A binder for this site had to satisfy a chemically mixed surface, with acidic and basic side chains scattered among aromatic and aliphatic ones. Covering nonpolar surface is generally favorable, but covering a charge without giving it a partner is costly. The target was a RelE/ParE family toxin from a Duganella type II toxin-antitoxin system, and the binder was an antibody Fv.

Target sequence: MTLPITFDPAATADVVDAVHWYEGQRKGLGARFYAEMTRVVKLAAAHPLRYPLTQSDIRRISLHRFPYSIYFRVEPKRLVVLAVFHARRNPSRLTP

Starting binder: VH: QVQLQQSGAELARPGASVKLSCKATGYNFTTRAIQWVKQRPGQGMEWIGAIYPASGSARYTQKFKGKATLTADKSSSTAFMQLRSLASEDSAVYYCARFVWGFPPGHGTYWGQGTTLTVSS VL: QAVVTQESALTTSPGETVTLTCRSSTGAVTDDNFVNWVQEKPDHLFTGLIGGDNFRFPGVPARFSGSLIGDKAALTITGAQTEDEAIYFCALLYIRDAVFGGGTKLTVL

Computed backbone of the complex, before any changes:
């Protein structure tokens, strides 16, 4: 069962900024980012409790082909996307 | 170049209200939130909240709910903070800023020059 | 509400390596806190240095680096210079909220 999806205004701004930036790097790359972001949000909405908590009631799911993560909260009748942040996995975190 | 130009120093009496402004230039004003920060000597810096110009929505820390009101005017690319019921502890330098949270490619951080508010009898 | 704690003051010398730290009251600092480091010089001159724990903003000297060490965020200045004398703030993002540390005054003698 897939929860309805709502984007917080901050998250919408994050997406618009990312799409604009990628499209400026290469024609069509913004559309690819948007397509993967959408697919990943829908995956979270279908399986909302599968993804790890980061703080309080906020969960994270990461994009595969882009260094972005989606932060969301599960509400009884919807999934709320709170942020879509560029987040690079840093190997140095594993070796201080 | 991205610039945040803040309004000039304010002198106010206890109980009054003041409205501070932050004009953004050099980017599409609606694409990013404007953050507001308070700095008092010896108190460090306090995040007040953020205004999201596209929607007009604002977020506040608990301490500043009821004290601060954040708004934006898209036509002038200007963010505003109103502080009400002024008291001596509201005397501070107030900054608007555009933070970039995370590693967004091609983005930097930008700070206004600050607005000094003095509340005195 | 989270509290972010920094050393109040540190002293170093030109050419030395110095590390400033930033601790969260809520637990270990992680990638999800998107640590930012900001430098304040006299007359309220703020410069963003590091975002997202180790991204150096354009124009920031290479001697500045960010990392996570143990459960803290760290700003390392490798080969400190006299112009690095300043107050350094870290800020932690808790997604819907941001919290600044109290700032570290770095003296370079």
């Amino acid at each position: 069962m897939t929860l309805p999806i709502t984007f917080d205004p901050a998250a919408t701004a994050d997406v618009v900024d990312a799409v604009h930036w990628y499209e400026g790097q290469r024609k069509g790359l913004g559309a690819r980012f948007y397509a993967e972001m959408t697919r990943v949000v829908k995956l979270a909405a279908a399986h909302p409790l599968r993804y790890p908590l980061t703080q309080s009631d906020i969960r994270r799911i990461s994009l595969h082909r882009f260094p972005y993560s989606i932060y969301f909260r599960v509400e009884p009748k919807r999934l709320v996307v709170l942020a879509v942040f560029h987040a690079r996995r840093n190997p140095s975190r594993l070796t201080p | 170049q991205v610039q945040l130009q803040q309004s000039g120093a304010e002198l106010a009496r206890p109980g009054a209200s003041v409205k501070l402004s932050c004009k953004a230039t050099g980017y599409n004003f609606t694409t990013r939130a404007i953050q507001w920060v308070k700095q008092r000597p010896g108190q460090g810096m306090e995040w007040i909240g953020a205004i999201y110009p596209a929607s007009g929505s604002a977020r506040y820390t608990q301490k500043f709910k009821g004290k601060a009101t954040l708004t934006a005017d898209k036509s002038s690319s200007t963010a505003f903070m109103q502080l009400r019921s002024l008291a001596s502890e509201d005397s501070a330098v107030y900054y608007c800023a555009r933070f970039v949270w995370g590693f967004p490619p091609g983005h930097g951080t930008y700070w206004g020059q600050g607005t000094t508010l003095t509340v005195s009898s | 509400q989270a509290v972010v704690t920094q050393e109040s003051a540190l002293t170093t010398s030109p050419g030395e390596t110095v590390t400033l730290t930033c601790r969260s009251s809520t637990g270990a600092v992680t990638d999800d806190n998107f640590v930012n480091w900001v430098q304040e010089k006299p007359d309220h001159l703020f410069t963003g240095l590091i975002g997202g724990d180790n991204f150096r903003f354009p124009g920031v000297p290479a001697r500045f680096s960010g990392s996570l060490i143990g459960d803290k965020a760290a700003l390392t200045i490798t080969g400190a210079q006299t112009e690095d004398e300043a107050i350094y703030f870290c800020a932690l993002l808790y997604i819907r909220d941001a919290v600044f540390g109290g700032g570290t005054k770095l003296t370079v003698l």

All structures and binding changes here were computational predictions, not experimental observations. Numbering runs sequentially along each chain, not by an antibody scheme. Binder residues are labeled VH or VL, and unlabeled residues are the target's. Each trial was built on and compared with the reference, the best design up to that point.

## Trial 1: VH 105 and VL 54

Alanine went in place of VH Pro105, which lay against Trp21 and His86 in CDR-H3, and aspartate in place of VL Asn54, which hydrogen-bonded to Arg88 from CDR-L2. Our model estimated that the pair left binding essentially unchanged, so the reference stayed. The alanine only grazed Trp21 and the aspartate found no lasting partner. Gains elsewhere, including a salt bridge from VL Arg96 to Asp14, may have compensated.

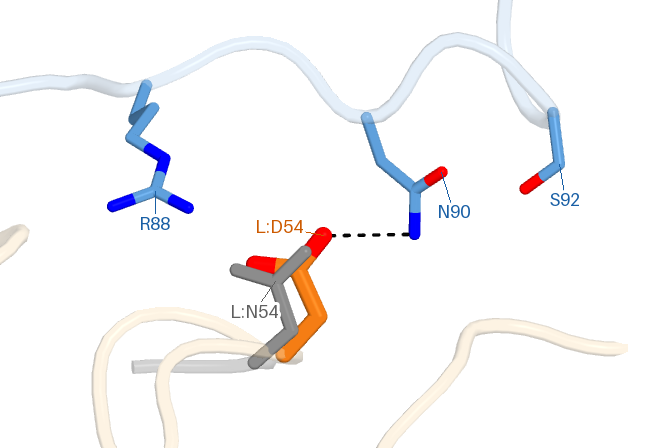
Aspartate (orange) in place of VL Asn54 (gray), with target residues Arg88, Asn90 and Ser92 in blue. Only one of the repeated predictions is pictured each time, with dashes for its possible hydrogen bonds; some don't hold up in repeat predictions, and the text doesn't count them.

## Trial 2: VL 29 and VL 95

Aspartate went in place of both VL Val29, which had no steady target contact, and VL Ile95, which touched Ile58 and Tyr71 from CDR-L3. Following these replacements, predicted binding was sharply reduced, and no reliable pose emerged. Burying a carboxylate against nonpolar side chains was a plausible cause, though losing VL Val29 could also have disturbed CDR-L1.

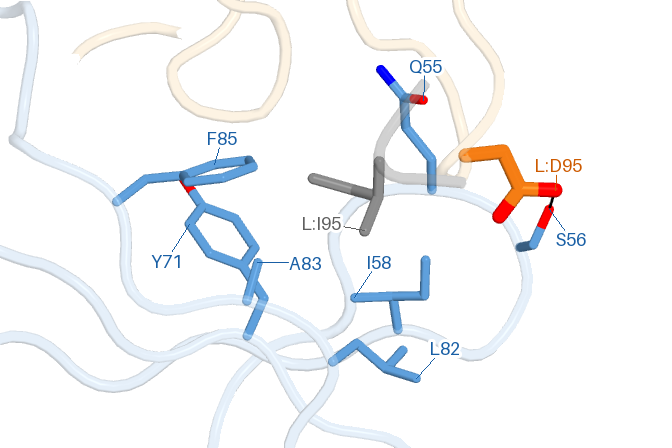
Aspartate in place of VL Ile95, with Ile58, Tyr71, Leu82 and Phe85.

## Trial 3: VL 93

This trial put tyrosine in place of VL Leu93, a CDR-L3 residue resting on Phe85. With this replacement made, predicted binding went up, and the variant became the reference. The tyrosine kept the contact, and its ring probably suited the aromatic neighbor better. CDR-H3 also adjusted: VH Gly102 gained a backbone-to-backbone hydrogen bond with His86, and VH Pro104 took over Trp21 from VH Pro105.

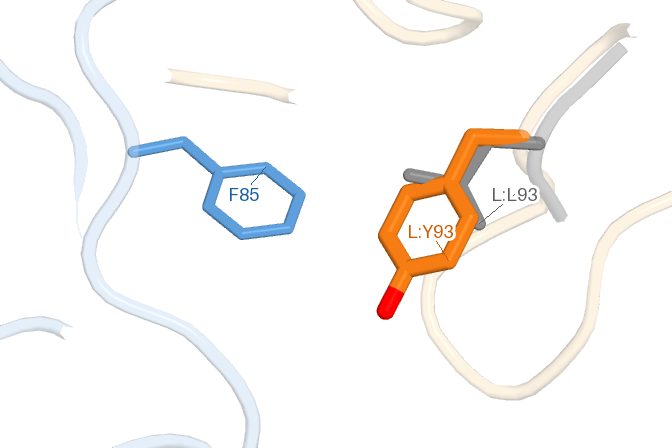
Tyrosine in place of VL Leu93, beside Phe85.

## Trial 4: VH 57 and VH 102

Tryptophan went in place of VH Ser57, which touched Pro9 from CDR-H2, and serine in place of VH Gly102, the backbone partner of His86. The model's output was roughly unaltered binding, and neither was kept. The tryptophan covered Pro9 and Ala10, while the serine touched Phe85 and hydrogen-bonded to the His86 backbone. VL Tyr94 lost Gln55, so gains and losses may have canceled.

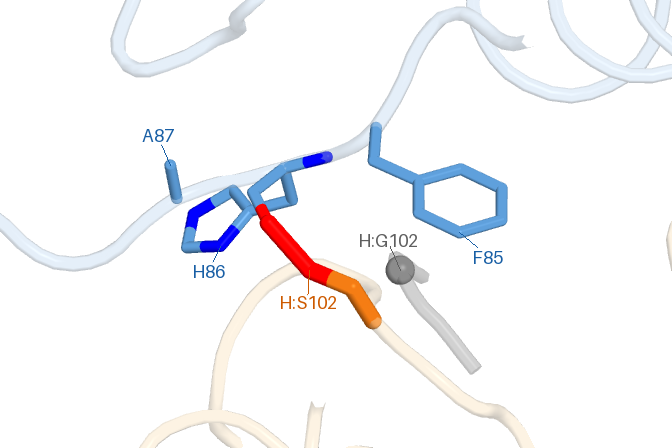
Serine in place of VH Gly102, with Phe85, His86 and Ala87.

## Trial 5: VH 52 and VH 104

Phenylalanine went in place of VH Tyr52, which touched Ala10 and Ala13 from CDR-H2, and isoleucine in place of VH Pro104, which sat against Trp21 and His86. The variant's predicted affinity decreased. The phenylalanine touched Pro9 and Ala10, but the isoleucine left both aromatic rings for Asp17, and VH Gly102 lost its bond to His86. Proline restricts the backbone, so it may have been holding CDR-H3 in shape.

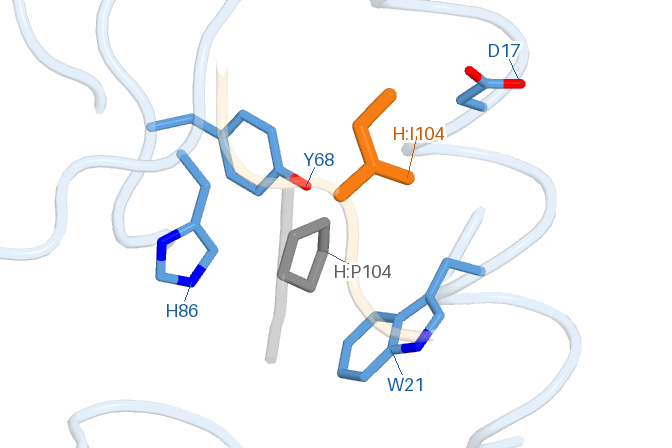
Isoleucine in place of VH Pro104, with Asp17, Trp21, Tyr68 and His86.

## Trial 6: VL 95

Here leucine went in place of VL Ile95, the neighbor of Ile58 and Tyr71. Our model estimated that this diminished binding. Leucine kept both contacts and reached Phe85, but VL Asp32 lost its packing against Arg60, and VL Tyr94 lost Gln55. Since the two isomers are similarly hydrophobic, shape seemed to matter, perhaps through isoleucine's branch close to the backbone.

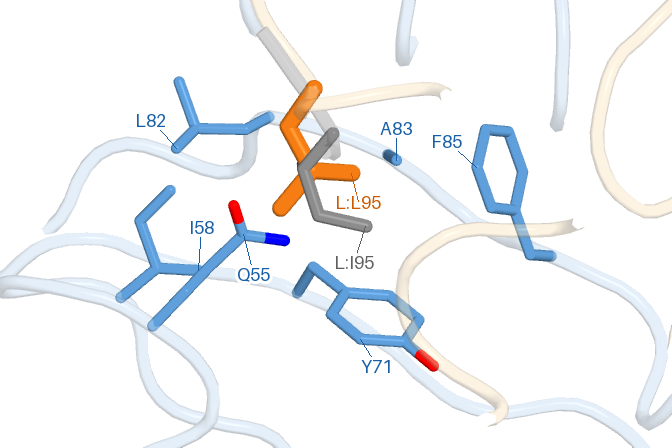
Leucine in place of VL Ile95, with Ile58, Tyr71 and Phe85.

## Trial 7: VH 103 and VL 32

Glutamine went in place of VH Phe103, then touching Asp17, and phenylalanine in place of VL Asp32. That CDR-L1 aspartate touched Thr54, formed a salt bridge with Arg60 and hydrogen-bonded to Tyr71. Following the two replacements, modeled binding was greatly reduced. The glutamine gained a hydrogen bond to the Val84 backbone, and the new ring met Ile58 and Tyr71. However, the aspartate's polar bonds vanished, and VL Phe34 and VL Ile95 both lost Tyr71, making VL 32 the likelier cause.

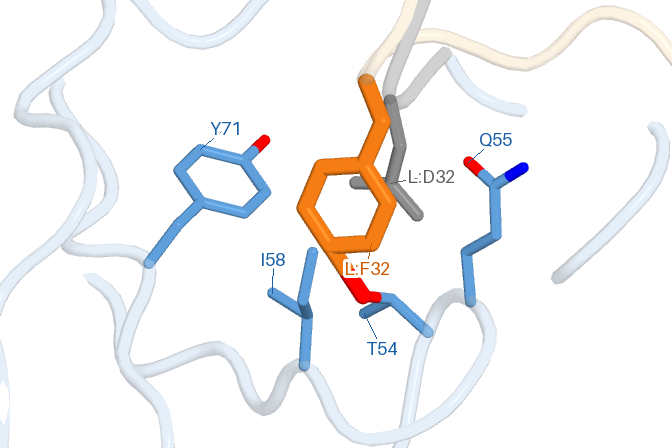
Phenylalanine in place of VL Asp32, with Thr54, Gln55, Ile58 and Tyr71, the old binder superimposed on the new pose.

## Trial 8: VH 104 and VL 54

Phenylalanine went in place of VH Pro104, the contact for Trp21 and His86, and aspartate in place of VL Asn54, which now only brushed Asn90. With both made, computed binding went down. The new contacts did not explain this: the ring added Tyr68, and the aspartate paired with Arg88. As in trial 5, though, the bond between VH Gly102 and His86 disappeared, again suggesting that the proline shaped the loop.

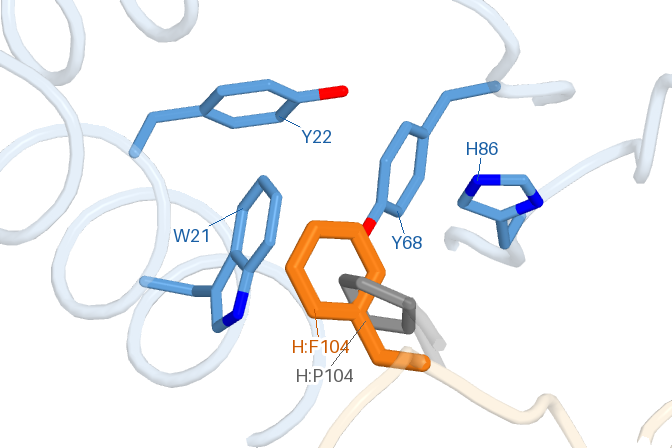
Phenylalanine in place of VH Pro104, with Trp21, Tyr22, Tyr68 and His86.

## Trial 9: VH 102 and VL 96

Serine went in place of VH Gly102, backbone-bonded to His86, and tyrosine in place of VL Arg96. That CDR-L3 arginine touched Ile58 and Leu82 and paired with Asp57, but also sat near the positive Arg73. The model returned improved binding, and this became the reference.

The tyrosine kept the nonpolar contacts and hydrogen-bonded to both Asp57 and Arg73, as a neutral hydroxyl that both donates and accepts can. The serine met Phe85 and bonded to the His86 backbone. The pose shifted, and VL Asp53 gained a salt bridge to Arg88. Relief of charge repulsion probably helped, but neither replacement was tested alone.

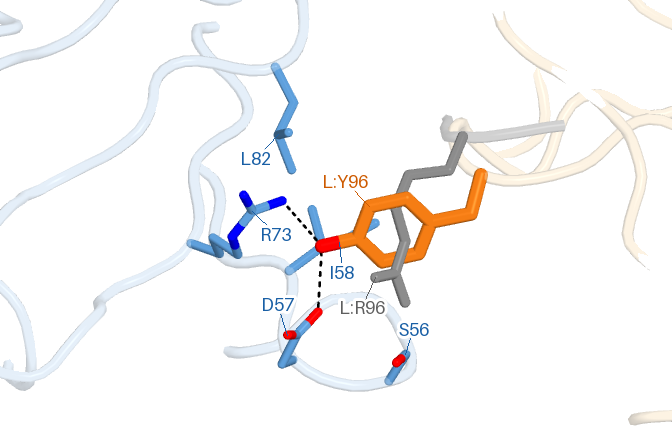
Tyrosine in place of VL Arg96, with Asp57, Ile58, Arg73 and Leu82.

## Trial 10: VH 57 and VL 32

Threonine went in place of VH Ser57, next to Pro9, and proline in place of VL Asp32, the partner of Arg60 and Tyr71. This variant's predicted affinity decreased steeply. The threonine still touched Pro9, but the pose moved, the proline ended up against Arg88, and VL Asp53 lost its salt bridge. Removing the carboxylate was the more plausible explanation.

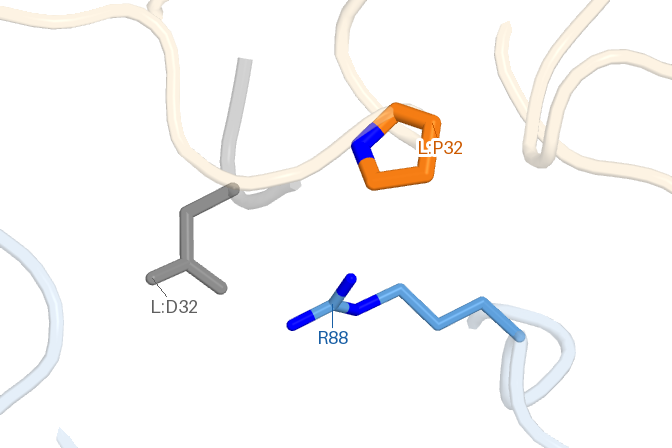
Proline in place of VL Asp32, with Arg88, the old binder superimposed on the new pose.

## Trial 11: VH 55 and VL 53

Aspartate went in place of VH Ser55, which touched Pro9, and lysine in place of VL Asp53, which lay along His86, Ala87 and Arg88 and formed a salt bridge with the last. Our model estimated that the combination weakened binding. The new aspartate hardly reached Pro9, and the lysine made no stable contact. Reversing a charge opposite an arginine likely contributed.

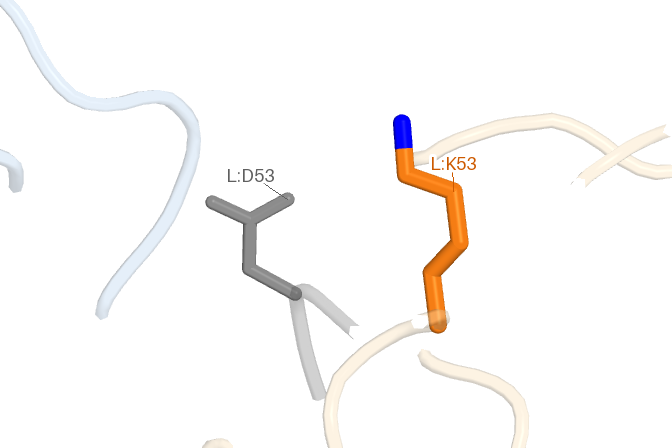
Lysine in place of VL Asp53, the old binder superimposed on the new pose, with no target residue near enough to draw.

## Trial 12: VH 102 and VH 107

Glycine went in place of VH Ser102, which engaged Phe85 and the His86 backbone, and glutamate in place of VH His107, which skimmed Asp17 from CDR-H3. Following these replacements, predicted binding was reduced. The glycine made only marginal contact, and the glutamate none that lasted. Either the missing serine hydroxyl or a negative charge near Asp17 could have been responsible.

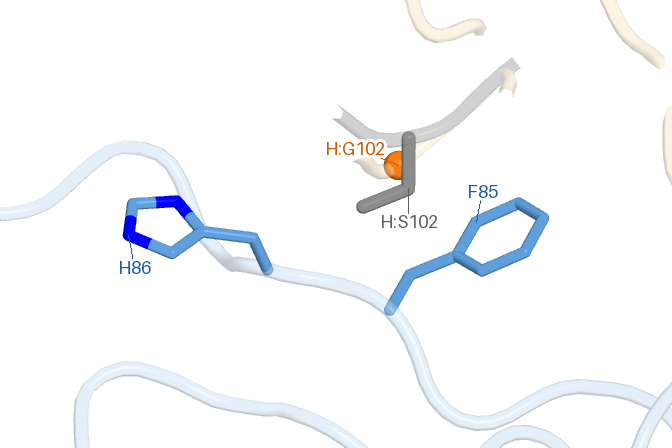
Glycine in place of VH Ser102, with Phe85 and His86.

## Trial 13: VH 52

Phenylalanine went in place of VH Tyr52, which was touching Ala10. With that alone, predicted binding more or less stayed put, and the reference was retained. The ring rested on Ala10 and Ala13, so the hydroxyl appeared dispensable. This also pointed to VH 104 as the trouble in trial 5, although the reference had since changed.

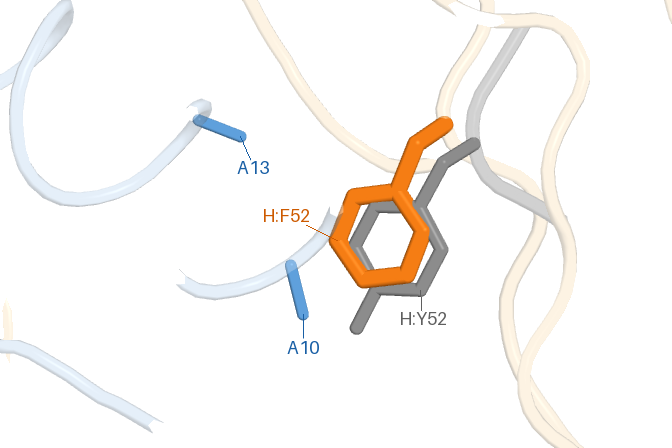
Phenylalanine in place of VH Tyr52, with Ala10 and Ala13.

## Trial 14: VH 100 and VH 103

Histidine went in place of VH Val100 and serine in place of VH Phe103, CDR-H3 residues that only grazed Asp17 and His86, respectively. The model's output was greatly improved binding, and both entered the reference. The histidine hydrogen-bonded to Asp14 and lay against Phe85, while VH His107 gained a bond to Asp17. The serine had no steady contact. A polar ring probably suited this boundary between acidic and aromatic surface, though shedding an underused phenylalanine may also have helped the loop settle.

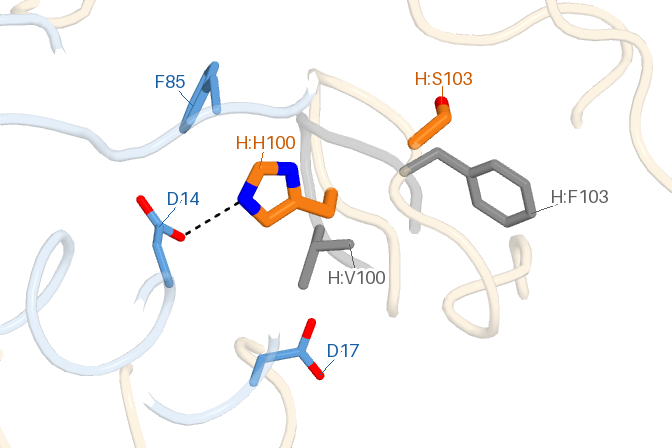
Histidine in place of VH Val100 and serine in place of VH Phe103, with Asp14, Asp17 and Phe85.

## Trial 15: VH 57 and VH 100

Methionine went in place of VH Ser57, beside Pro9, and valine in place of VH His100, which bridged Asp14 and Phe85. The variant's computed affinity decreased sharply. The methionine kept Pro9, whereas the valine lost both partners and merely brushed Asp17. Since even tryptophan had seemed tolerable at VH 57, losing the histidine was the likelier cause.

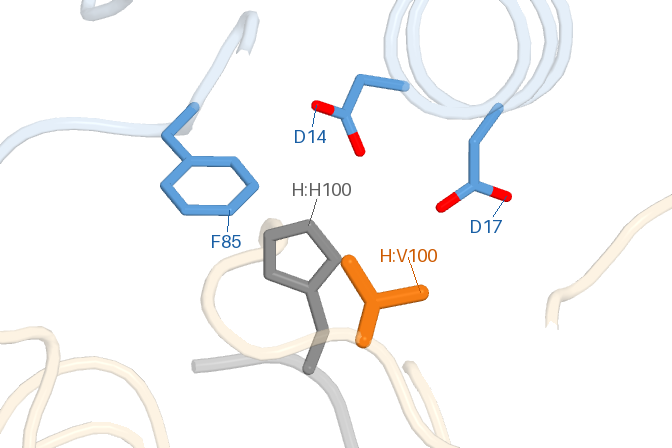
Valine in place of VH His100, with Asp14, Asp17 and Phe85.

## Trial 16: VL 35 and VL 95

Leucine went in place of VL Val35, which had no lasting target contact, and arginine in place of VL Ile95, nestled against Ile58, Tyr71 and Leu82. Our model estimated that these severely diminished binding, and it could not place the binder with confidence. A long, charged side chain presumably fitted that nonpolar patch poorly, though the leucine might also have disturbed packing within VL.

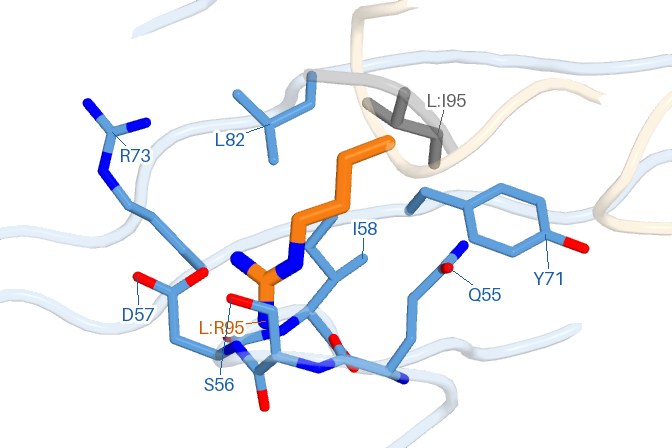
Arginine in place of VL Ile95, with Ile58, Tyr71, Arg73 and Leu82, the variant superimposed on the earlier pose.

## Trial 17: VL 32

Tryptophan went in place of VL Asp32, still touching Thr54 and bonded to Arg60 and Tyr71. Following this replacement, predicted binding was drastically reduced, with no trustworthy pose from which to read contacts. This time the position was tested alone. Tryptophan, phenylalanine and proline all lacked a carboxylate for Arg60 and Tyr71, the simplest explanation for the shared outcome.

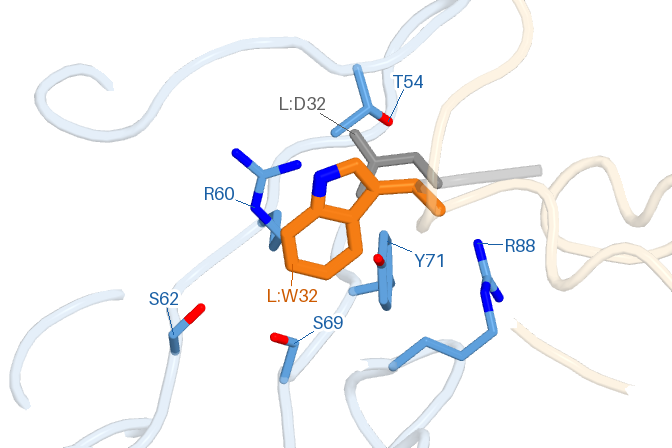
Tryptophan in place of VL Asp32, with Thr54, Arg60 and Tyr71, the variant superimposed on the earlier pose.

## Trial 18: VH 55 and VH 102

Aspartate went in place of VH Ser55, by now hardly touching Pro9, and isoleucine in place of VH Ser102, which met Phe85 and bonded to the His86 backbone. With both made, predicted binding went down a long way. The isoleucine touched both target residues without the hydrogen bond, and VH Trp101 and VH Pro104 lost Phe85 and His86, respectively. Its bulk may have crowded the loop. The aspartate still only grazed Pro9, but having also appeared in trial 11, it could not be cleared.

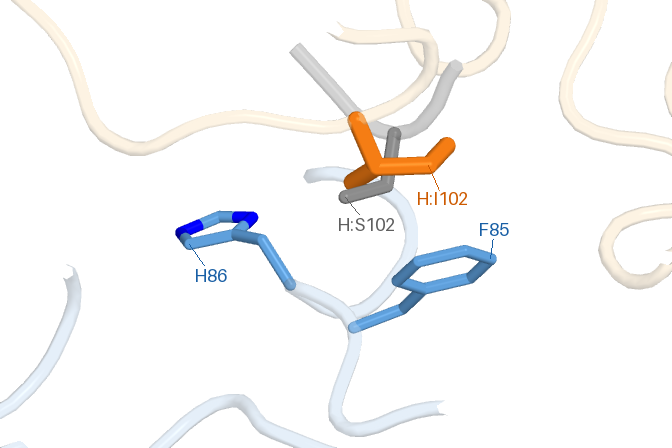
Isoleucine in place of VH Ser102, with Phe85 and His86.

## What the predictions favored

The best design was the trial 14 variant, carrying VH His100, VH Ser102, VH Ser103, VL Tyr93 and VL Tyr96. It was predicted to bind far better than the start, with a confidently modeled interface.

Final binder: VH: QVQLQQSGAELARPGASVKLSCKATGYNFTTRAIQWVKQRPGQGMEWIGAIYPASGSARYTQKFKGKATLTADKSSSTAFMQLRSLASEDSAVYYCARFHWSSPPGHGTYWGQGTTLTVSS VL: QAVVTQESALTTSPGETVTLTCRSSTGAVTDDNFVNWVQEKPDHLFTGLIGGDNFRFPGVPARFSGSLIGDKAALTITGAQTEDEAIYFCALYYIYDAVFGGGTKLTVL

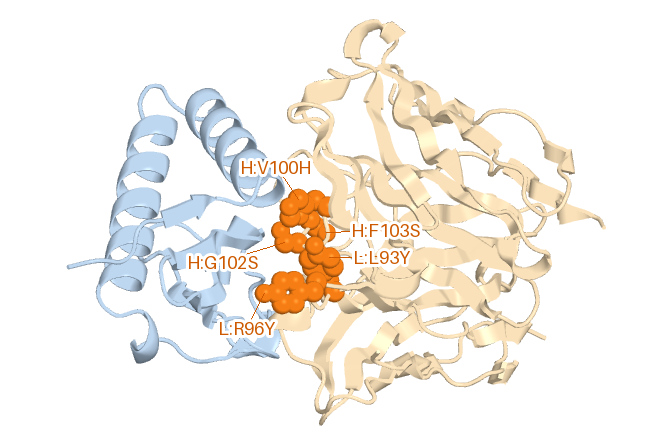
The final complex, with the target pale blue, the binder pale orange and side chains differing from the start as orange spheres.

The predictions favored surrounding Phe85 with rings: VH His100, VH Trp101, VL Phe34 and VL Tyr93. Beside it, His86 was best served by a small hydrogen-bonding residue at VH 102, with proline retained at VH 104. The patch of Ile58, Tyr71 and Leu82 preferred isoleucine at VL 95, even over leucine.

Around that center, the favored side chains matched the target's charges. Aspartate at VL 32 served Arg60 and Tyr71, and aspartate at VL 53 served Arg88. Histidines at VH 100 and VH 107 bonded to Asp14 and Asp17, while the untested VH Arg32 and VH Arg59 paired with Asp17 and Asp8. Where Asp57 and Arg73 lay together, the best design offered a neutral tyrosine at VL 96.

The predictions argued against removing the VL 32 carboxylate and, less directly because those replacements came in pairs, against charge at VL 95, bulk at VH 102, and like charges facing Arg88 or Asp17. Extra contact alone did not ensure better predicted binding, particularly when neighboring residues lost theirs.